Biochemist: The target is a DUF952 domain-containing protein from Halobacteria: MAYIAHILAPADWETFEQTEEYRPASLDEQGFVHCSKLGQIVVVADVAHAHRDEWVLLLLDESRLEAPVRYETNEDGGSSFPHVYGPLTLDAVVDSFDFERDQTGFRLPEGLLNYESVR

The starting nanobody is: QVQLVESGGGLVQVGGSLRLSCVVSGSIFGNALIGWYRQAPGKRREMVADIGANVFTDYAGSVKGRFTISRDNAKKTSYLQMNNVKPEDTGVYYCRLEGPGSYWGQGTQVTVSS

Predicted complex (target, then binder):
């Protein structure tokens, strides 16, 4: 299985759970949902999510997503990030975790390590 | 001042092995994403492998099963073990650190000969 991650506000996760579909503003504005590889989670959180201390981290099974996933970069030769070109659906969510920032930064949930790839 | 120094490049025969090292100084290494990229003549620079703070890894399809990325946070060092090398692995290999900023090393040449 190929896993990717998404970080969202707890209120948005509550709505997603109820409606079974997630359409963040980026989908309308850019055409896709921003996701990350598992190794990218902390860097993405530090760059884009440091304005709040409490988030939800979703673990997604890429193969269960209905929308196309493209690995794209903002600069030539740079890191690529998984972009989901459509809404997320609840059946693609494998797990969810509280994802919190303290004075030392974001800490990955311990349970996420259960999904570590063999090297 | 953040500095990345690659080493371990050189000439290697097809089917052989080579280990690259990237030593990072002047930054907090442990939360960073560390990547290895390569550029062959006339081609765009491409990701080879990366490894996150919690040791989750990803690989380009062309190297999966042959290359292994690792990190030693105490030594602020990343390694790229290259096994069963092929002519298409020839190029300049760059180390990259991504965190609050993005930093590149100067590169180390790997040449695969028959």
């Amino acid at each position: 299985m190929a896993y990717i991650a998404h970080i969202l506000a707890p209120a948005d996760w509550e709505t997603f759970e109820q409606t079974e579909e997630y359409r963040p503003a980026s989908l309308d504005e850019q055409g896709f949902v921003h996701c990350s590889k598992l190794g990218q989670i902390v860097v993405v959180a530090d760059v884009a999510h440091a304005h709040r201390d409490e988030w939800v981290l979703l673990l997604l099974d890429e193969s269960r997503l209905e929308a196309p996933v493209r690995y794209e970069t903002n600069e030539d030769g740079g890191s690529s990030f998984p972009h989901v070109y459509g809404p997320l659906t609840l059946d693609a969510v494998v797990d969810s975790f509280d994802f919190e920032r303290d004075q030392t930064g974001f800490r990955l949930p311990e349970g996420l390590l259960n999904y570590e790839s063999v090297r | 001042q953040v500095q990345l120094v690659e080493s371990g490049g050189g000439l290697v025969q097809v089917g052989g092995s080579l280990r690259l090292s990237c030593v990072v100084s002047g930054s907090i290494f442990g939360n960073a994403l560390i990547g290895w990229y390569r550029q062959a003549p006339g081609k765009r620079r491409e990701m080879v492998a990366d490894i996150g703070a919690n040791v989750f890894t990803d690989y380009a399809g062309s190297v999966k099963g042959r290359f292994t990325i690792s990190r030693d946070n105490a030594k602020k060092t990343s390694y790229l073990q290259m096994n069963n090398v092929k002519p298409e692995d020839t190029g300049v290999y760059y180390c990259r650190l991504e965190g609050p900023g993005s930093y590149w090393g100067q590169g180390t040449q790997v040449t695969v000969s028959s």

Structural biologist: All structures and outcomes here are computed predictions, not measurements, and real binding may differ.

Biochemist: Numbering each chain sequentially, the first mutant is F56M, in the binder's CDR2. What happens?

Structural biologist: F56 rests against the target's L38, L112 and L113. With methionine, predicted binding is weaker, so the starting design remains the incumbent. M56 keeps L38 and reaches the target's E116, but loses the other leucines. A broad ring probably covers this hydrophobic patch better than a thin, flexible chain.

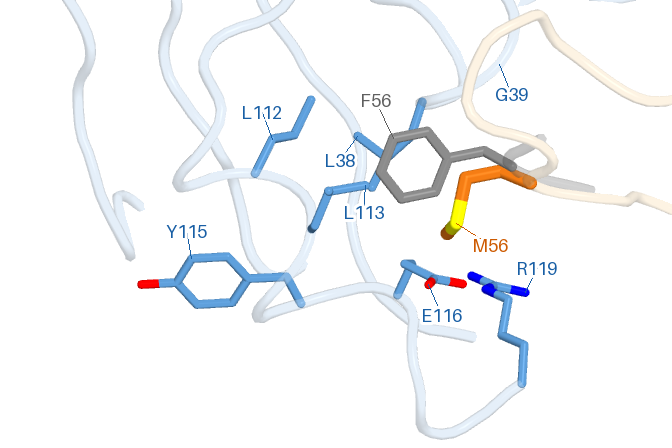
F56M, with the old side chain gray, the new one orange and target residues, including L38, L112, L113 and E116, blue. These views use one predicted model apiece and draw its polar contacts as dashes; some don't hold up in repeat predictions, and the text doesn't count them.

Biochemist: What about T57P, next door?

Structural biologist: T57 has no lasting contact with the target. Predicted binding is essentially unchanged, and threonine stays. Proline makes no steady contact either, although the binder's V55 now meets the target's E116.

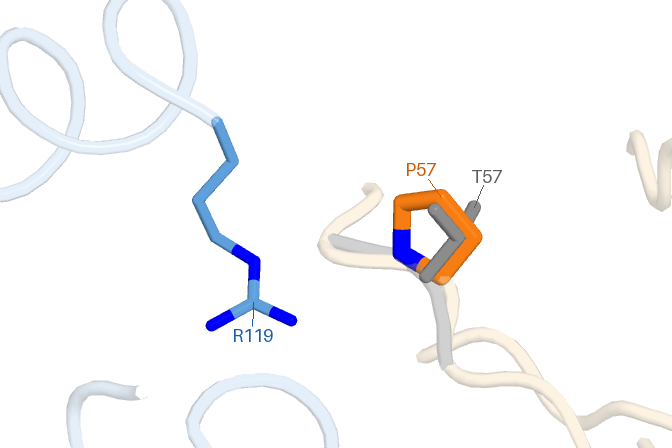
T57P beside the target's R119.

Biochemist: And A53V, also in CDR2?

Structural biologist: A53 only grazes the target's G39. The mutant performs about like the incumbent in silico and is not kept. Valine brushes the target's V42 instead, apparently trading one marginal contact for another.

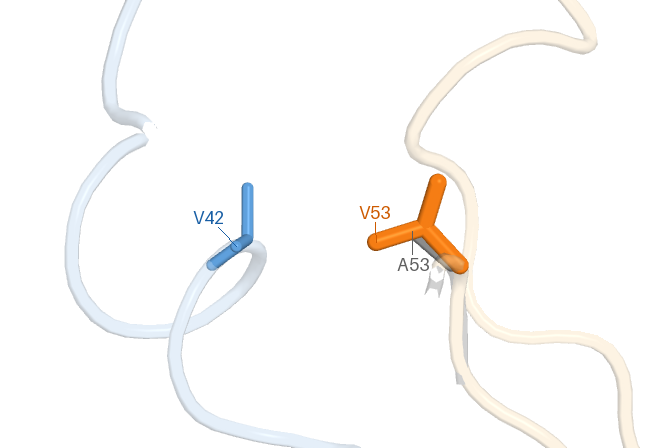
A53V with the target's V42.

Biochemist: What does S102F do in CDR3?

Structural biologist: S102 does not engage the target steadily. Phenylalanine is predicted to boost binding, making this mutant the incumbent. The ring lies against the target's D76, and the binder's R96 gains contact with the target's G78. Binder R44 loses its salt bridge to D76, and binder Y37 loses its contact with target G77 and a hydrogen bond to target S79. The added packing against this loop seems to outweigh those losses.

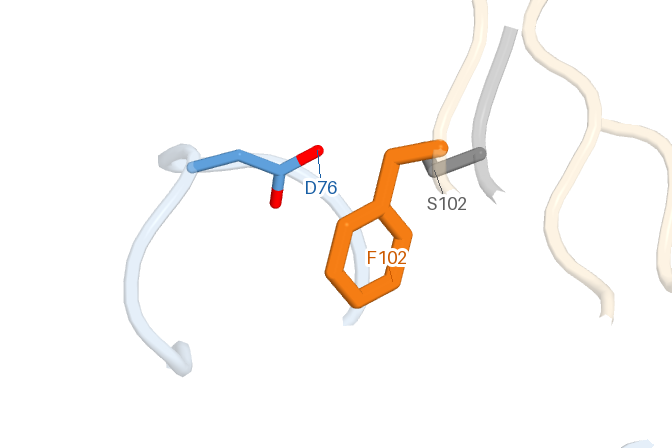
S102F next to the target's D76.

Biochemist: Back in CDR2, how does N54G fare?

Structural biologist: N54 leans on the target's L108. The mutant outperforms the incumbent in silico and replaces it. Glycine has no steady contact, so the contacts don't explain the gain. It may let the loop turn with less strain.

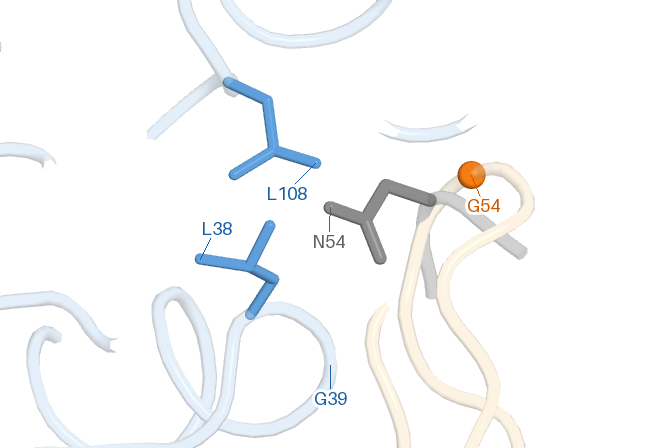
N54G near the target's L38, G39 and L108.

Biochemist: And V55G on top of that?

Structural biologist: V55 has no stable partner on the target. Predicted binding is improved, and this glycine is carried forward too. G55 makes no steady contact itself, but the binder's F56 now reaches the target's S117. Perhaps the turn prefers backbone angles that a branched valine adopts poorly.

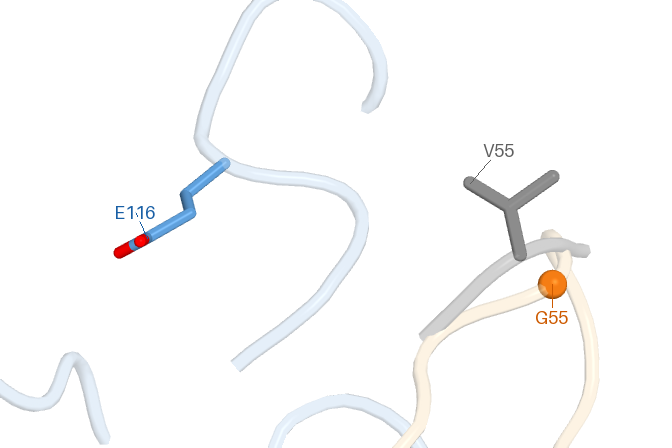
V55G with the target's E116.

Biochemist: What happens with F56H?

Structural biologist: By now F56 touches the target's L38, L108, L112, L113 and S117. Histidine is expected to reduce affinity, so phenylalanine stays. H56 keeps L38 and L113 and hydrogen-bonds to the target backbone at L112 and Y115, but its other packing goes, as does binder A53's contact with target V42. As with methionine, poorer coverage of the leucines is the likely cost, and polar bonds apparently don't repay it.

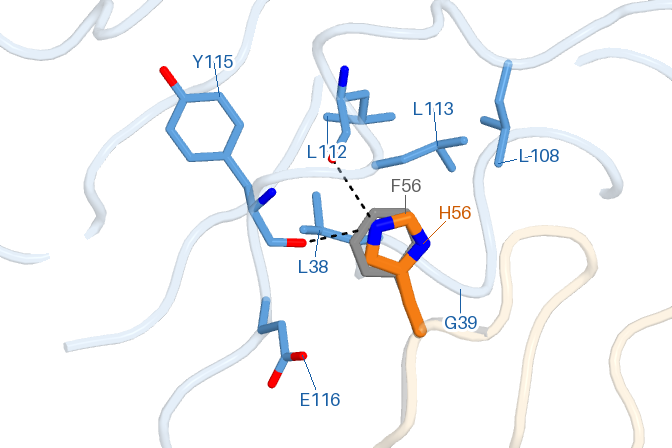
F56H among the target's L38, L108, L112, L113 and Y115.

Biochemist: How about E98W, in CDR3?

Structural biologist: E98 sits against the target's V43 and hydrogen-bonds to its S79. Predicted binding is far weaker, and the substitution is dropped. The mutant cannot be placed reliably on the target, so its contacts are unknown. Tryptophan may be too bulky here, and it cannot accept a hydrogen bond as glutamate does.

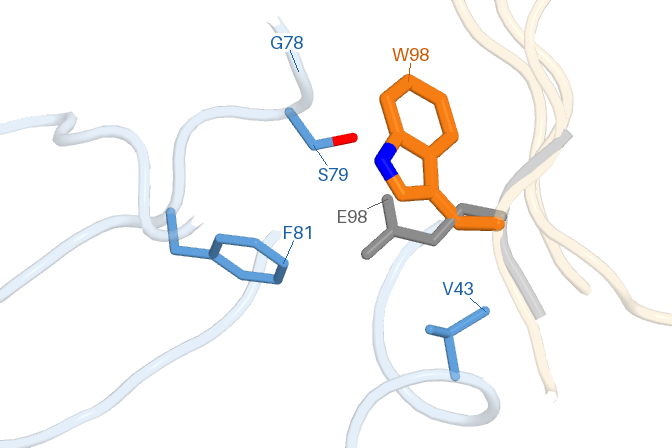
E98W laid onto the earlier design's pose, with the target's V43, G78, S79 and F81.

Biochemist: What does T57P do on the current incumbent?

Structural biologist: T57 now lightly contacts the target's S117 and V118. This time the mutant underperforms in silico and is discarded. Proline holds no steady contact, binder Y37 lets go of target G78 and S79, and binder F56 exchanges target L108 for G39. Proline's rigid ring and missing amide hydrogen may matter now that the target's C-terminal tail lies close by.

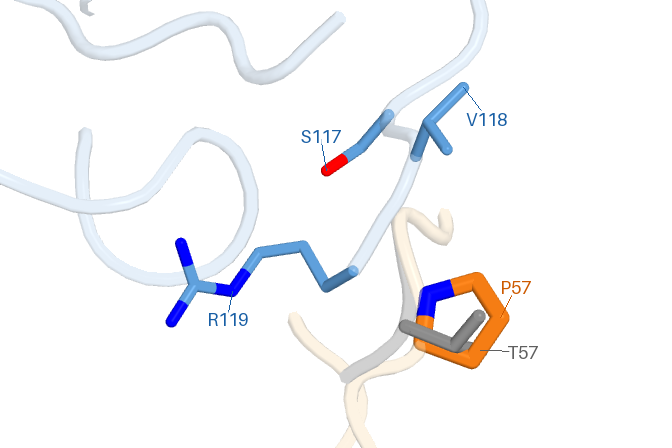
T57P alongside the target's S117, V118 and R119.

Biochemist: And G55N?

Structural biologist: G55 has no persistent target contact. Predicted binding is about level, so glycine remains. Asparagine also stays free of the target, while binder A53 picks up target L108. Asparagine tolerates many of the unusual backbone angles open to glycine, which fits the idea that valine strains this turn.

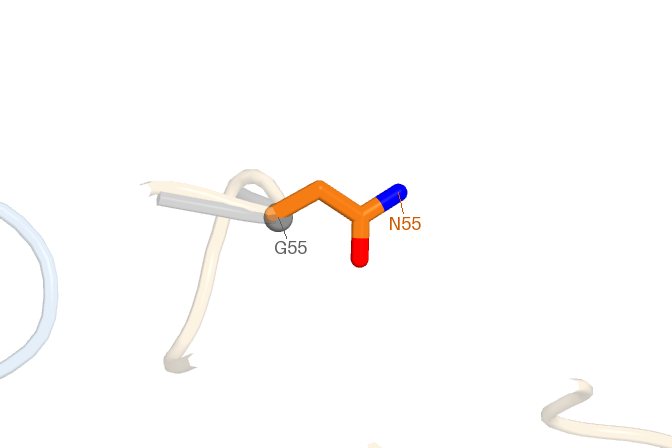
G55N, with no target residue close enough to be drawn.

Biochemist: What comes of P100N, in CDR3?

Structural biologist: P100 makes no regular contact with the target. The substitution is expected to leave affinity much the same and is not adopted. Asparagine finds no partner either, suggesting that this side chain contributes little to the interface.

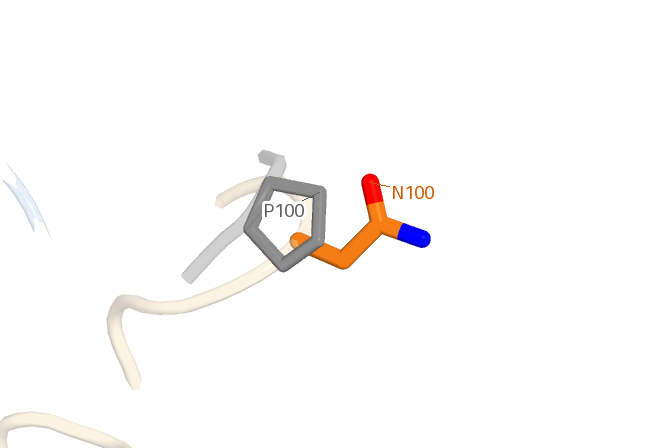
P100N, with no target residue within drawing range.

Biochemist: Over in CDR1, what about N31G?

Structural biologist: N31 lies against the target's V42. Predicted binding is effectively unchanged, and the incumbent stands. Glycine just skims the target's V42 and V43, so the asparagine's packing appears to be worth little.

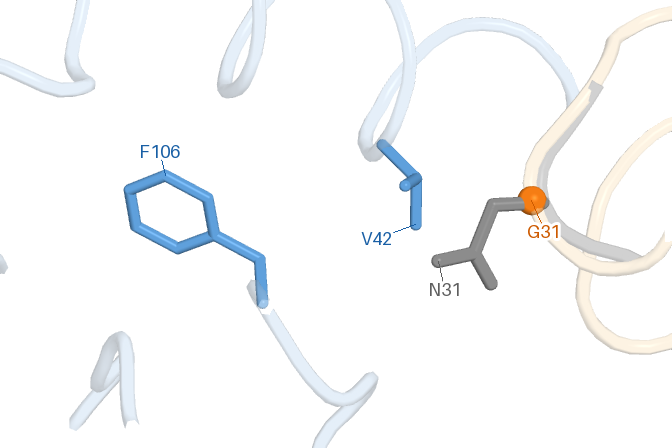
N31G near the target's V42 and F106.

Biochemist: How does T57R compare?

Structural biologist: T57 still only brushes the target's S117 and V118. The mutant roughly ties in silico, so threonine is retained. R57 forms backbone-to-backbone hydrogen bonds with the target's S117 and R119, and binder R96 gains a salt bridge to target E75. These contacts don't explain the tie, though confining a long, charged side chain might offset them.

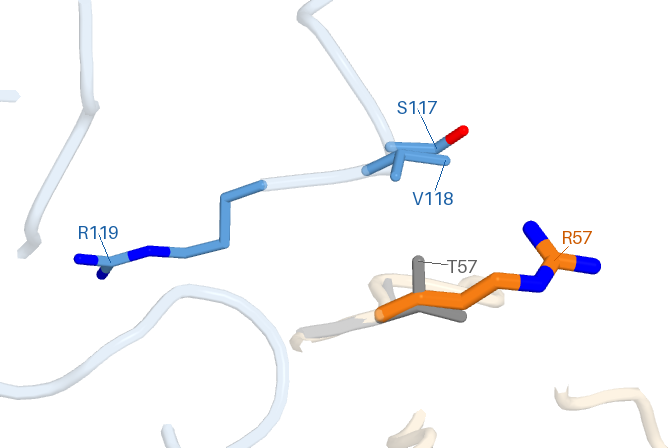
T57R with the target's S117, V118 and R119.

Biochemist: And T57I?

Structural biologist: It replaces the same threonine, with its faint hold on the target's S117 and V118. Predicted binding is stronger, and this mutant becomes the incumbent. I57 makes the same backbone bonds as arginine but also nestles against V118. The binder's Y59 gains a backbone bond to the target's R119, while the binder's K64 loses its hydrogen bond there. Isoleucine favors an extended backbone, so it probably supports strand-like pairing with the tail while adding hydrophobic contact.

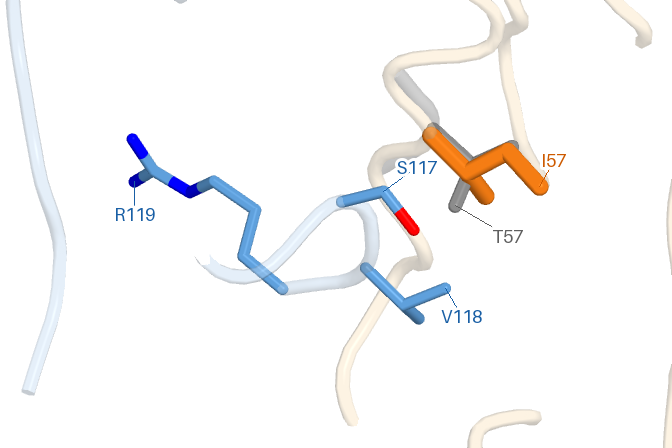
T57I beside the target's S117, V118 and R119.

Biochemist: What is the effect of G52L, in CDR2?

Structural biologist: G52 makes glancing contact with the target's G39. Leucine is predicted to diminish binding sharply, so glycine stays. No dependable bound arrangement emerges for this mutant. The likely problem is a lack of room for leucine against the target's helix.

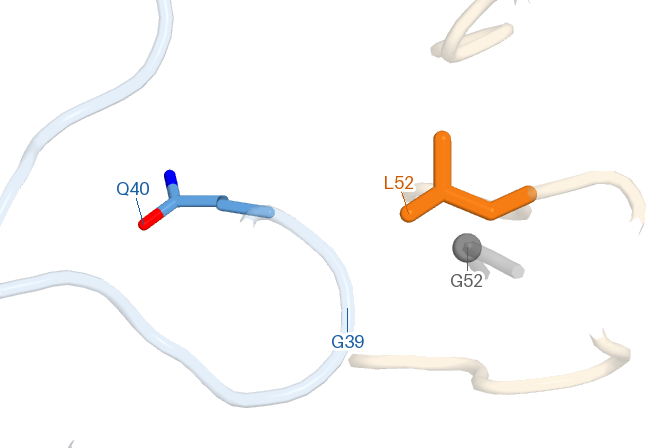
G52L with the target's G39 and Q40.

Biochemist: What about N31D?

Structural biologist: N31's partner is still the target's V42. Predicted binding hardly moves, and the substitution is not carried forward. Aspartate keeps that contact. Taken with the glycine mutant, this suggests that neither a negative charge nor losing the side chain matters much here.

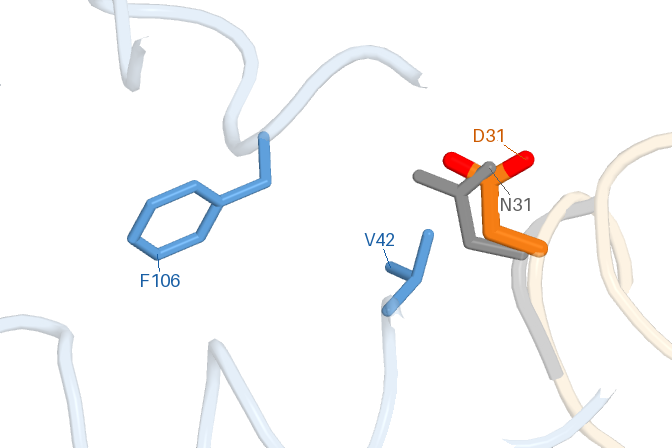
N31D next to the target's V42 and F106.

Biochemist: How does D58P, in CDR2, turn out?

Structural biologist: D58 lies against the target's K37 and R119 and forms salt bridges with both. Predicted binding is greatly reduced, and aspartate is kept. Proline scarcely reaches K37. The binder's D50 also loses its bridge to K37, and its F56 and I57 lose their links to the target's S117, although F56 gains target G39 and E116. Lost charge and disturbed backbone pairing probably both contribute.

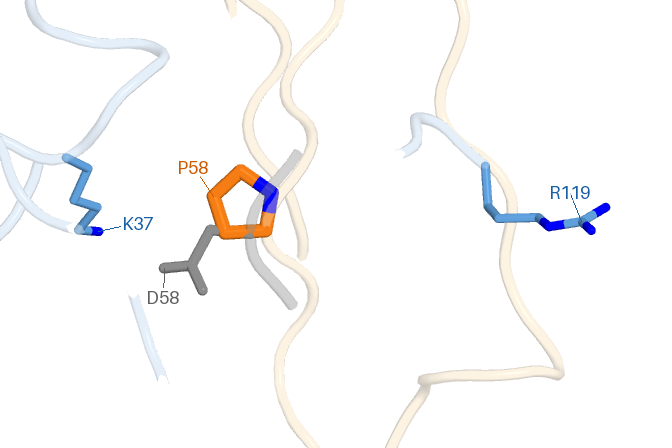
D58P with the target's K37 and R119.

Biochemist: And A53I?

Structural biologist: A53 now sits against the target's V42. The mutant underperforms in silico, leaving alanine in place. Isoleucine keeps V42 and adds the target's L108, so the contacts alone don't account for the loss. Valine is neutral in the starting design, so the still larger side chain, or the altered loop around it, may cause crowding.

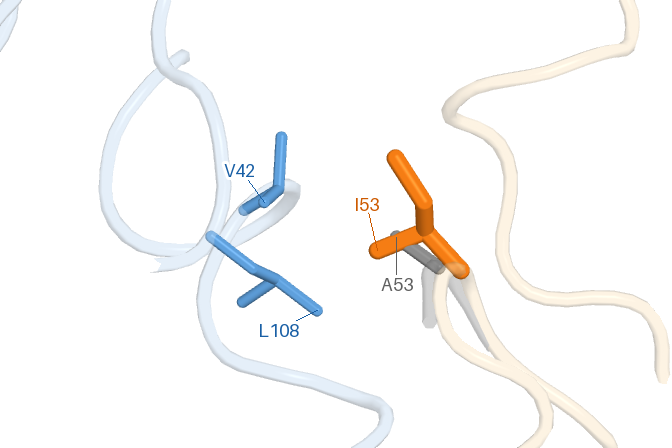
A53I near the target's V42 and L108.

Biochemist: Which design comes out best overall?

Structural biologist: The one carrying N54G, V55G, T57I and S102F, whose predicted binding is far stronger than the starting nanobody's: QVQLVESGGGLVQVGGSLRLSCVVSGSIFGNALIGWYRQAPGKRREMVADIGAGGFIDYAGSVKGRFTISRDNAKKTSYLQMNNVKPEDTGVYYCRLEGPGFYWGQGTQVTVSS

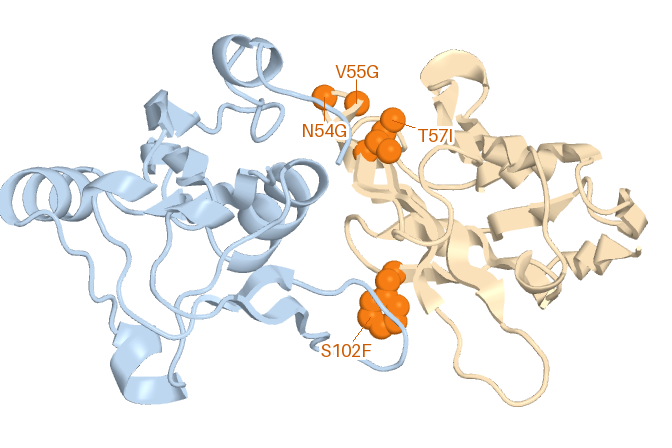
The final complex, with the target pale blue, the binder pale orange and side chains that differ from the start as orange spheres.

Biochemist: So what does this target want from a binder?

Structural biologist: The predictions favor an interface built mainly on CDR2. Binder position 56 does best with a hydrophobic aromatic ring over the target's L38, L108, L112 and L113. Position 57 suits a branched hydrophobic residue that meets the target's V118 while its backbone, with that of binder Y59, pairs with the tail. Acidic residues at binder positions 50 and 58 complement the target's K37, with 58 also engaging its R119. Between these anchors, the binder benefits from small residues at 52 and 53, glycine at 54, and glycine or asparagine at 55.

In CDR3, the predictions favor keeping R96 and E98 hydrogen-bonded to the target's S79, and an aromatic ring at 102, which in the final design lies against the target's E75. Binder positions 31 and 100 look tolerant. What the predictions disfavor is bulk at 52, 53 or 98, a thinner or more polar side chain at 56, and proline at 57 or 58, where the binder runs alongside the target's tail.